The target is bacterial large ribosomal subunit protein uL22.

Target sequence: MQFIAKARYVWYSPYKLRPIADVVRGKDVVYALNWLTTYRTQRAVAIKKVIESAAANAKNNGSVALDLLKIKEIRIDQGPVHRYFKPGAMGRATEQRKRLCHLSVILETKA

Starting binder sequence: ESAEESAEKREKILERMYREGQISESTLREGRRELRDVLRRAREQGLSDEQIDDILVDMMKAMNAEEAAENQ

Folding the sequences together gives this model.
């Protein structure tokens, strides 16, 4: 059984999220959530929330306990570029660009 | 090995990386702080020494990968 959750328009570049995603891929969900709670960076919270959402789907839709789940897949997809302006030197506004990303998580029951 | 010994080992690795020029001083300071915070939070959650060691190992993997990605 598999359970999916996604988060779009996450305000971190794929390069900042992928190292954290790589650590948790393949891990038991309980371990991954404990790790994300203890390694508490702001970007880890984004990944933690998506995993928690998929785990809630497993509980609500599949009646699967958290300790029976593992992370089958976590993907960090490139999203759109968001443009904004910030004050620059001598009062100029300079254009800034921020690449967002989209997260997907697939959980599955352990064998 | 105790979780405290595991955290000390990881801190020494960070110090060596700094002395060898692989990480910045700000990265070293952040890494030391995070090791202490992670240990504290793991104890608050009631995790065993073995669980904490696994968490610290994975923390170092994430930090090393983040440093490599910043060089792109």
């Amino acid at each position: 059984m598999q359970f999916i959750a996604k988060a779009r328009y996450v305000w971190y570049s794929p390069y900042k999220l992928r190292p954290i995603a790589d650590v948790v891929r393949g891990k038991d969900v309980v371990y991954a959530l404990n790790w994300l709670t203890t390694y508490r960076t702001q970007r880890a919270v984004a990944i933690k929330k998506v995993i928690e959402s998929a785990a809630a789907n497993a509980k609500n839709n599949g009646s699967v306990a958290l300790d029976l789940l593992k992370i089958k897949e976590i993907r960090i997809d490139q999203g759109p570029v968001h443009r904004y302006f910030k004050p620059g030197a001598m009062g100029r506004a300079t254009e800034q660009r921020k690449r967002l990303c989209h997260l997907s998580v697939i959980l599955e029951t352990k064998a | 090995e105790s979780a405290e010994e595991s955290a000390e080992k990881r801190e020494k690795i960070l110090e060596r990386m700094y002395r060898e020029g692989q990480i910045s001083e700000s990265t070293l300071r952040e890494g030391r702080r995070e090791l202490r915070d992670v240990l504290r939070r793991a104890r608050e959650q009631g995790l065993s020494d073995e669980q904490i060691d696994d968490i610290l190992v994975d923390m170092m993997k994430a930090m090393n990968a983040e440093e490599a990605a910043e060089n792109q």

Every structure and binding effect described here is computed, not measured.

Round 1 pairs Arg41→Lys with Met59→Phe and leaves a weaker predicted binder. In the starting design, binder Arg41 on helix 2 hydrogen-bonds to the backbone of target Thr38 and lies against target Arg40, while binder Met59 on helix 3 rests on target Tyr39. The variant cannot be placed reliably, so any explanation is inference: lysine may miss the hydrogen bond, or the rigid ring may fit less easily than methionine. The starting design remains the incumbent, the best so far.

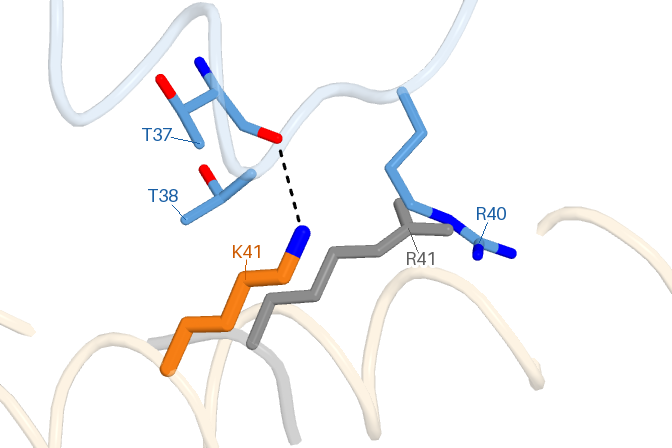
Arg41→Lys near target Thr37, Thr38 and Arg40, with the old side chain gray, the new one orange and target residues blue. The close-ups each come from a single predicted structure, whose polar contacts are dashed; the text follows the consensus of the predictions, so the two can differ.

Round 2 brings Val38→Ile and Glu66→Gln, and the incumbent is expected to remain the better binder. Binder Val38, on helix 2, touches target Thr38 and Tyr39. Binder Glu66, on helix 3, meets target Pro19, hydrogen-bonds to Tyr39 and forms a salt bridge with Arg43. Glutamine lacks the charge for that bridge and isoleucine adds bulk, but the variant's placement is uncertain and either could be responsible. Both are dropped.

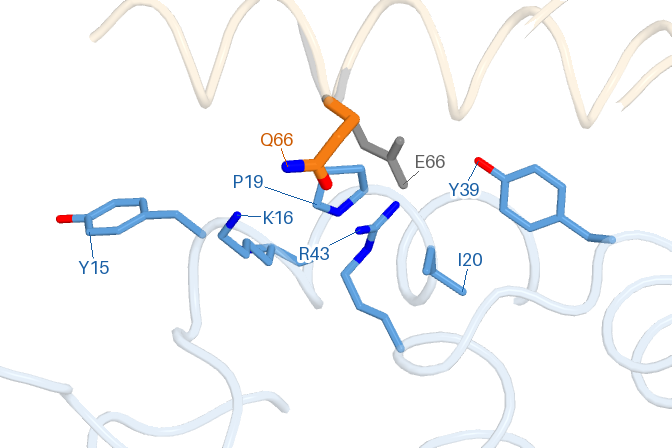
Glu66→Gln among target residues including Pro19, Tyr39 and Arg43.

After Ile55→Tyr and Ala62→Gln in round 3, the binder shows a large loss in predicted affinity. Both positions are on helix 3, where Ile55 nestles among target Tyr31, Trp35 and Thr38, and Ala62 fits against target Trp35 and Tyr39. No dependable complex emerges. Each mutation brings a larger, more polar group to an aromatic surface, which could be costly to bury, and neither is kept.

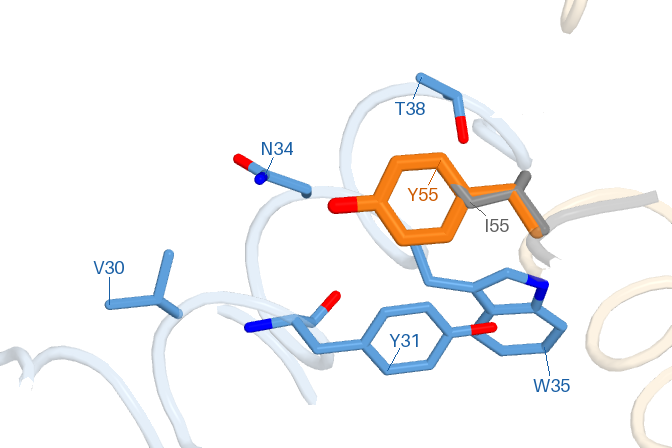
Ile55→Tyr, laid onto the earlier design's pose, beside target Tyr31, Asn34, Trp35 and Thr38.

In round 4, Asp37→Ala leaves a binder predicted to be about as good as the incumbent. This helix 2 position makes no lasting contact with the target in either form, which probably explains why its charge is dispensable. Binder Ile55 slips away from target Thr38 at no evident cost. The incumbent stays, with Asp37.

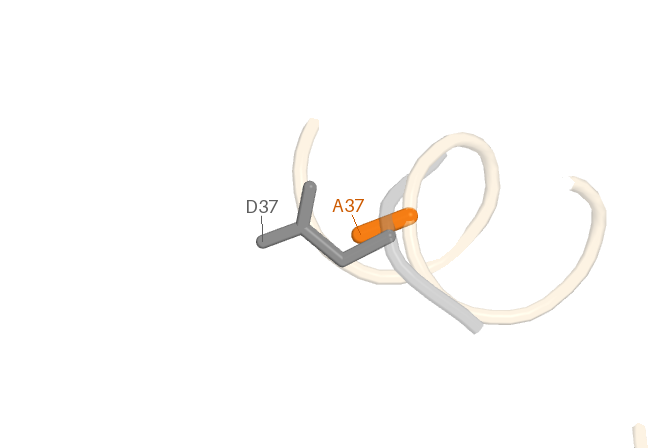
Asp37→Ala, with no target residue near enough to draw.

Round 5 introduces Leu47→Thr and Asp54→Trp, and the incumbent comes out ahead in predicted binding. Binder Leu47, in the loop between helices 2 and 3, leans on target Asn34. Binder Asp54, early in helix 3, touches target Tyr31 and hydrogen-bonds to it through the backbone. Threonine may be too short or tryptophan too bulky, but there is no trustworthy model of the new contacts. The pair is set aside.

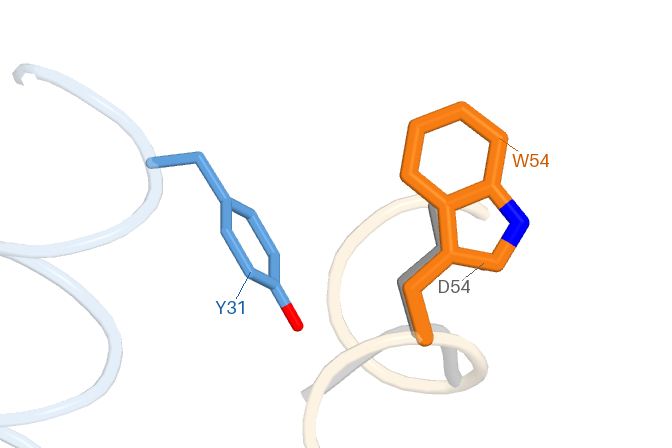
Asp54→Trp next to target Tyr31.

With Val38→Leu and Arg41→Glu in round 6, predicted affinity falls far below the incumbent's. Binder Arg41 sits close to the similarly charged target Arg40, so a glutamate looks attractive on paper. However, glutamate cannot donate arginine's hydrogen bond to the backbone of target Thr38, and leucine changes the shape offered to target Thr38 and Tyr39. With the variant's position unresolved, these remain possibilities. Neither mutation goes forward.

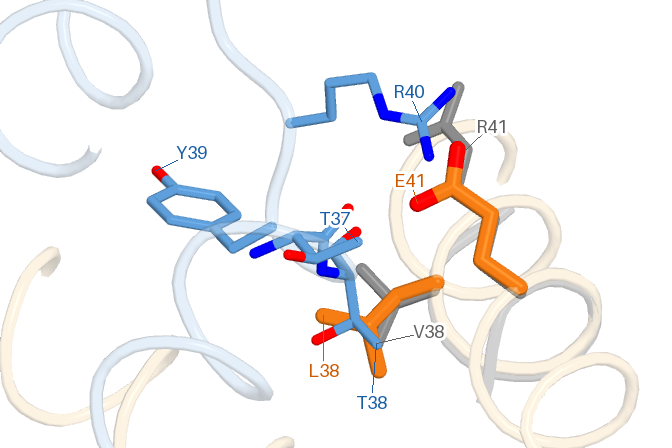
Arg41→Glu and Val38→Leu, laid onto the earlier design's pose, with target Thr37, Thr38, Tyr39 and Arg40.

Round 7 makes Ile55→Phe alone and yields a stronger predicted binder. Phenylalanine retains the contacts with target Tyr31, Trp35 and Thr38, along with the backbone hydrogen bond to Trp35, and also reaches target Asn34. Its broad ring plausibly covers this patch more fully. An aromatic ring is therefore acceptable here, suggesting that the trouble in round 3 lies with tyrosine's hydroxyl, with Ala62→Gln, or with both. This variant becomes the incumbent.

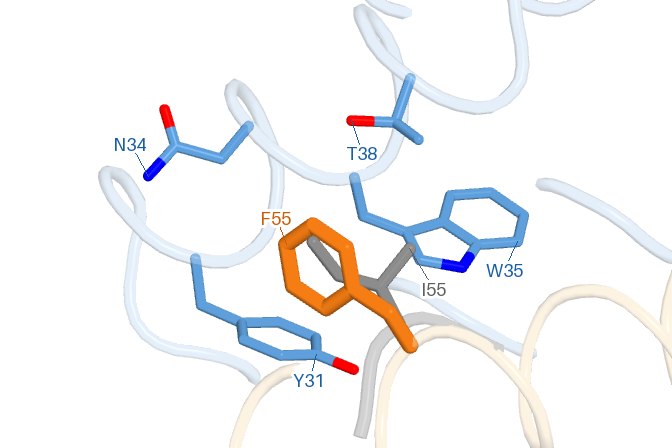
Ile55→Phe with target Tyr31, Asn34, Trp35 and Thr38.

Round 8 tries Asp54→Trp with Ala62→Trp, and the incumbent is predicted to be by far the better binder. In the incumbent, Asp54 only grazes target Tyr31, whereas Ala62 sits against target Trp35 and Tyr39. A space that suits a methyl group may have no room for tryptophan. Still, no convincing complex is modelled, and Trp54 also appears in the weaker variant of round 5, so either could contribute. Both are discarded.

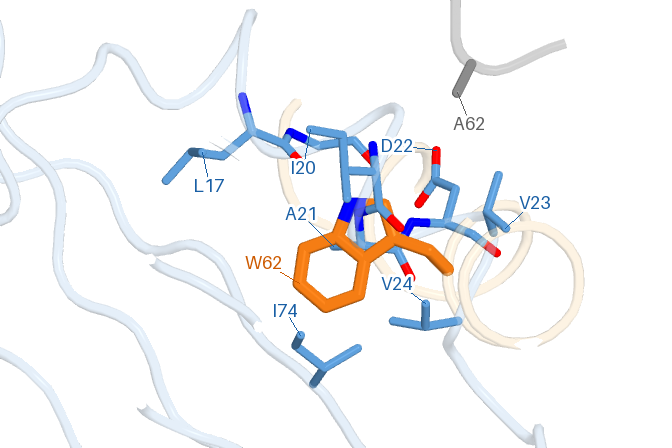
Ala62→Trp, laid onto the earlier design's pose, near target residues including Ile20, Val23 and Val24.

After Val38→Leu and Glu66→Asp in round 9, the binder loses predicted affinity. Leucine merely brushes target Thr38, where valine makes firm contact. Aspartate preserves the hydrogen bond to target Tyr39 and the salt bridge with Arg43, but the shorter side chain no longer lies against target Pro19, Ile20 or Tyr39. Binder Phe55 also loses its backbone hydrogen bond, while binder Met59 gains contact with target Trp35 and Thr38. Close fit seems to matter even when the charge pairing survives. The incumbent stands.

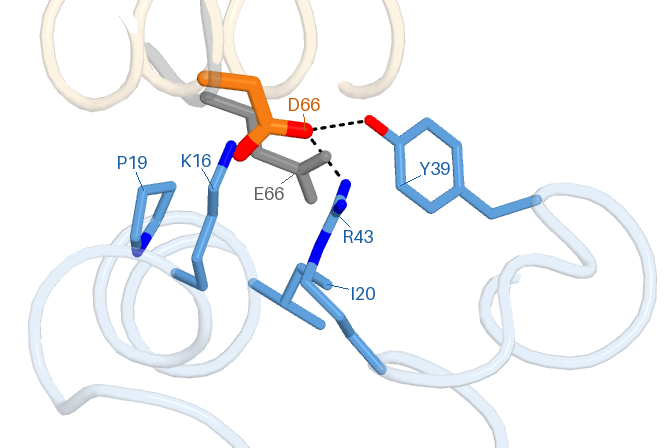
Glu66→Asp with target Lys16, Pro19, Ile20, Tyr39 and Arg43.

In round 10, Asp58→Phe and Ala65→Val, both on helix 3, leave a much weaker predicted binder. Binder Asp58 forms a salt bridge with target Lys27, hydrogen-bonds to Tyr31 and touches Val23 and Trp35. A phenylalanine side chain can supply neither polar interaction, and valine may crowd target Pro19, where binder Ala65 rests. The variant has no reliable placement to confirm either idea, and it is not retained.

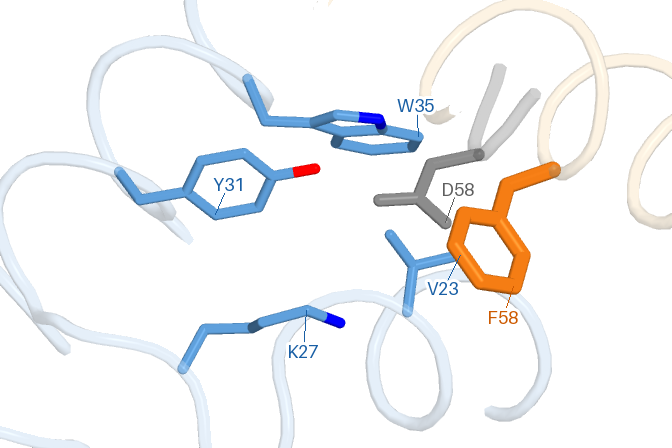
Asp58→Phe with target Val23, Lys27, Tyr31 and Trp35.

Round 11 combines Gln45→Leu with Glu70→Ser, and the variant is predicted to outperform the incumbent by a wide margin. On helix 2, Leu45 gives up glutamine's hydrogen bond to target Thr38 but stays against target Asn34. Binder Glu34 and Val38 both pick up contact with target Tyr39. Position 70, on helix 3, has no persistent target contact before or after. Leucine favors helices and is easier to bury, so it may help seat helix 2, though this round cannot separate the mutations. Both enter the incumbent.

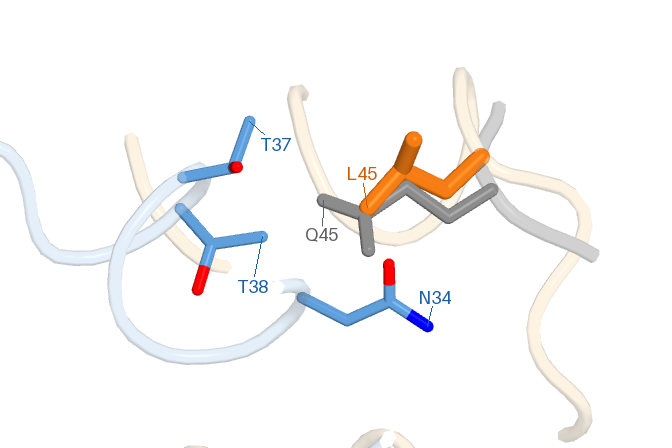
Gln45→Leu beside target Asn34, Thr37 and Thr38.

After Glu34→Gln and Asp54→Ser in round 12, the binder shows a gain in predicted affinity. Binder Gln34, on helix 2, lies against target Tyr39 as the glutamate does. Binder Ser54 maintains the packing and backbone hydrogen bond with target Tyr31 and adds a side-chain hydrogen bond to it. That bond may help, as may removing charges next to aromatic rings, but the credit belongs to the pair. Both are carried forward.

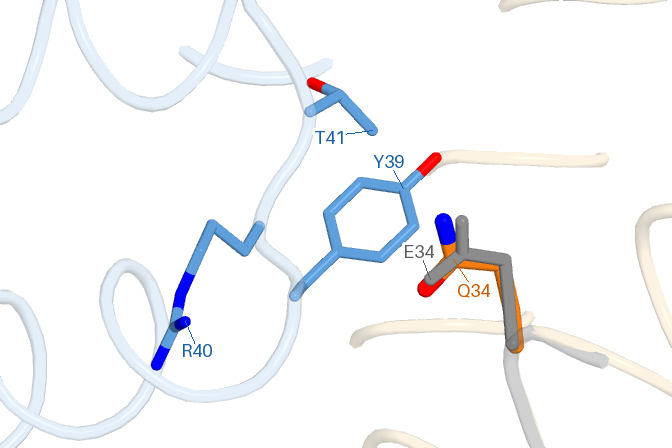
Glu34→Gln near target Tyr39, Arg40 and Thr41.

Round 13, with Leu45→Ala and Met59→His, produces a far weaker predicted binder. Alanine no longer reaches target Asn34. Histidine still touches target Tyr39, but binder Gln34, Val38 and Met63 all lose contact with that ring, even as binder Glu66 gains it. Shortening one side chain and making the other more rigid and polar appears to loosen the cluster around the tyrosine. The incumbent is unchanged.

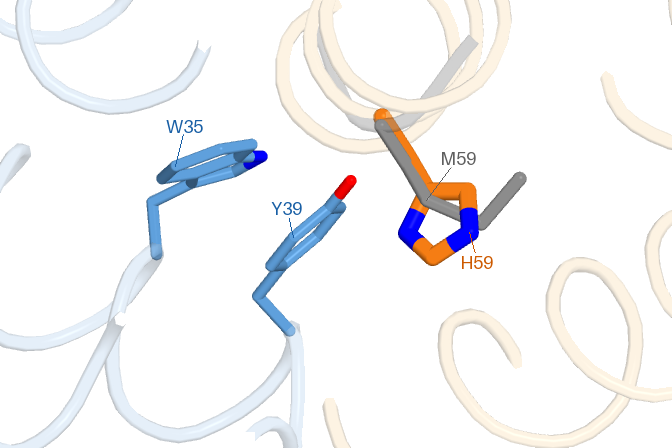
Met59→His with target Trp35 and Tyr39.

Round 14 applies Glu30→Arg and Met63→Ile, and the incumbent is expected to bind far better than the variant. Binder position 30, on helix 2, has no stable target contact with either side chain, and Ile63 on helix 3 still meets target Tyr39, so the local contacts do not explain the loss. Elsewhere, binder Gln34 and Val38 leave target Tyr39, and Val38 also leaves target Thr38, hinting at a shift of helix 2. The pair is dropped.

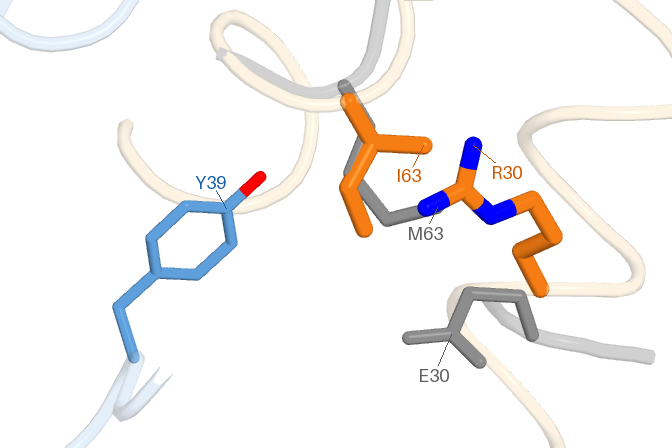
Met63→Ile and Glu30→Arg, shown with target Tyr39.

After Met63→Ile alone in round 15, predicted affinity is roughly level with the incumbent's. Isoleucine makes only glancing contact with target Tyr39, yet little is lost. This points to Glu30→Arg, by itself or in combination, as the source of the previous round's decline, perhaps through a charge reversal that disturbs the binder's own helices. The incumbent keeps Met63.

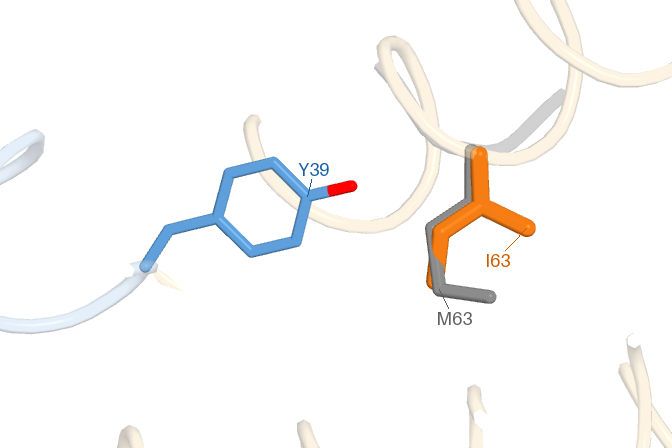
Met63→Ile beside target Tyr39.

In round 16, Met63→Ile and Ser70→Glu leave a binder computed to be about equally good. Ile63 rests on target Tyr39 as methionine does, and the restored Glu70 just skims target Lys16. Since putting glutamate back makes little difference, Gln45→Leu is the likelier source of the gain in round 11. The incumbent is retained.

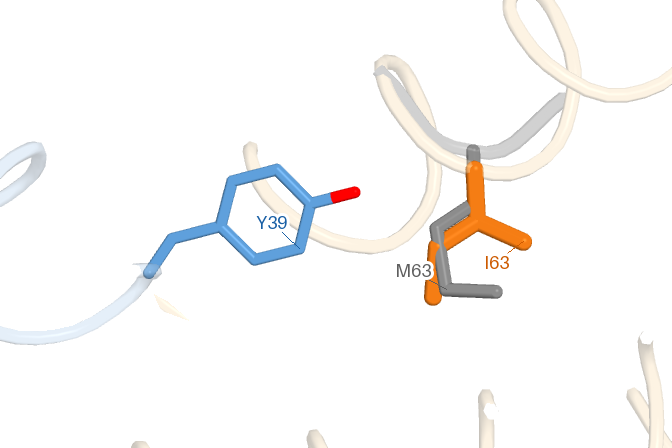
Met63→Ile in the round 16 variant, with target Tyr39.

The best design overall is the incumbent from round 12. It carries Glu34→Gln, Gln45→Leu, Asp54→Ser, Ile55→Phe and Glu70→Ser, has a confidently modelled interface, and is predicted to bind far better than the starting design.

Final binder sequence: ESAEESAEKREKILERMYREGQISESTLREGRRQLRDVLRRARELGLSDEQIDSFLVDMMKAMNAEEAASNQ

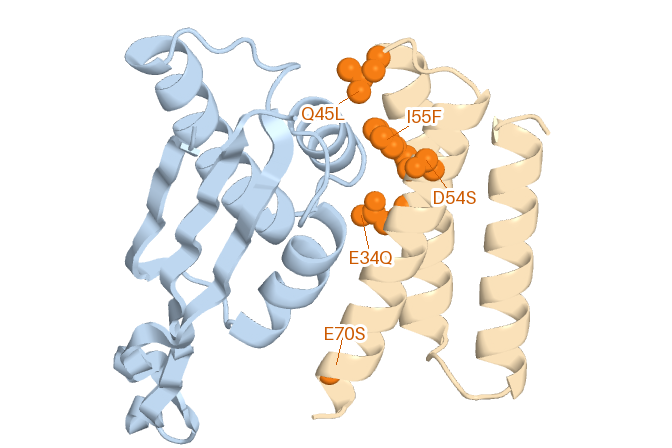
The whole final complex, with the target pale blue, the binder pale orange and side chains that differ from the start as orange spheres.

The predictions favor a binder whose helices 2 and 3 cover the target's Tyr31, Asn34, Trp35, Thr38 and Tyr39. The clearest preference is for phenylalanine at binder position 55, with leucine at 45 well supported by inference. Target Tyr39 is best surrounded by small to medium, uncharged side chains: binder Gln34, Val38, Met59, Ala62 and Met63, with isoleucine tolerated at 63.

Around this center, the favored design supplies specific polar partners: Arg41 for the backbone of target Thr38, Ser54 for target Tyr31, and Asp58 for target Lys27 and Tyr31. Binder Glu66 is long enough to hydrogen-bond to target Tyr39 while joining binder Ala65 against target Pro19.

The predictions disfavor variants with bulky residues at binder positions 54, 58 or 62, larger branched ones at 38 or 65, rings at 59, shorter side chains at 45 or 66, glutamine at 66, or replacements for Arg41. These warnings come from paired mutations, so each is tentative on its own. The same holds for arginine at binder position 30, which suggests that a residue can matter without touching the target.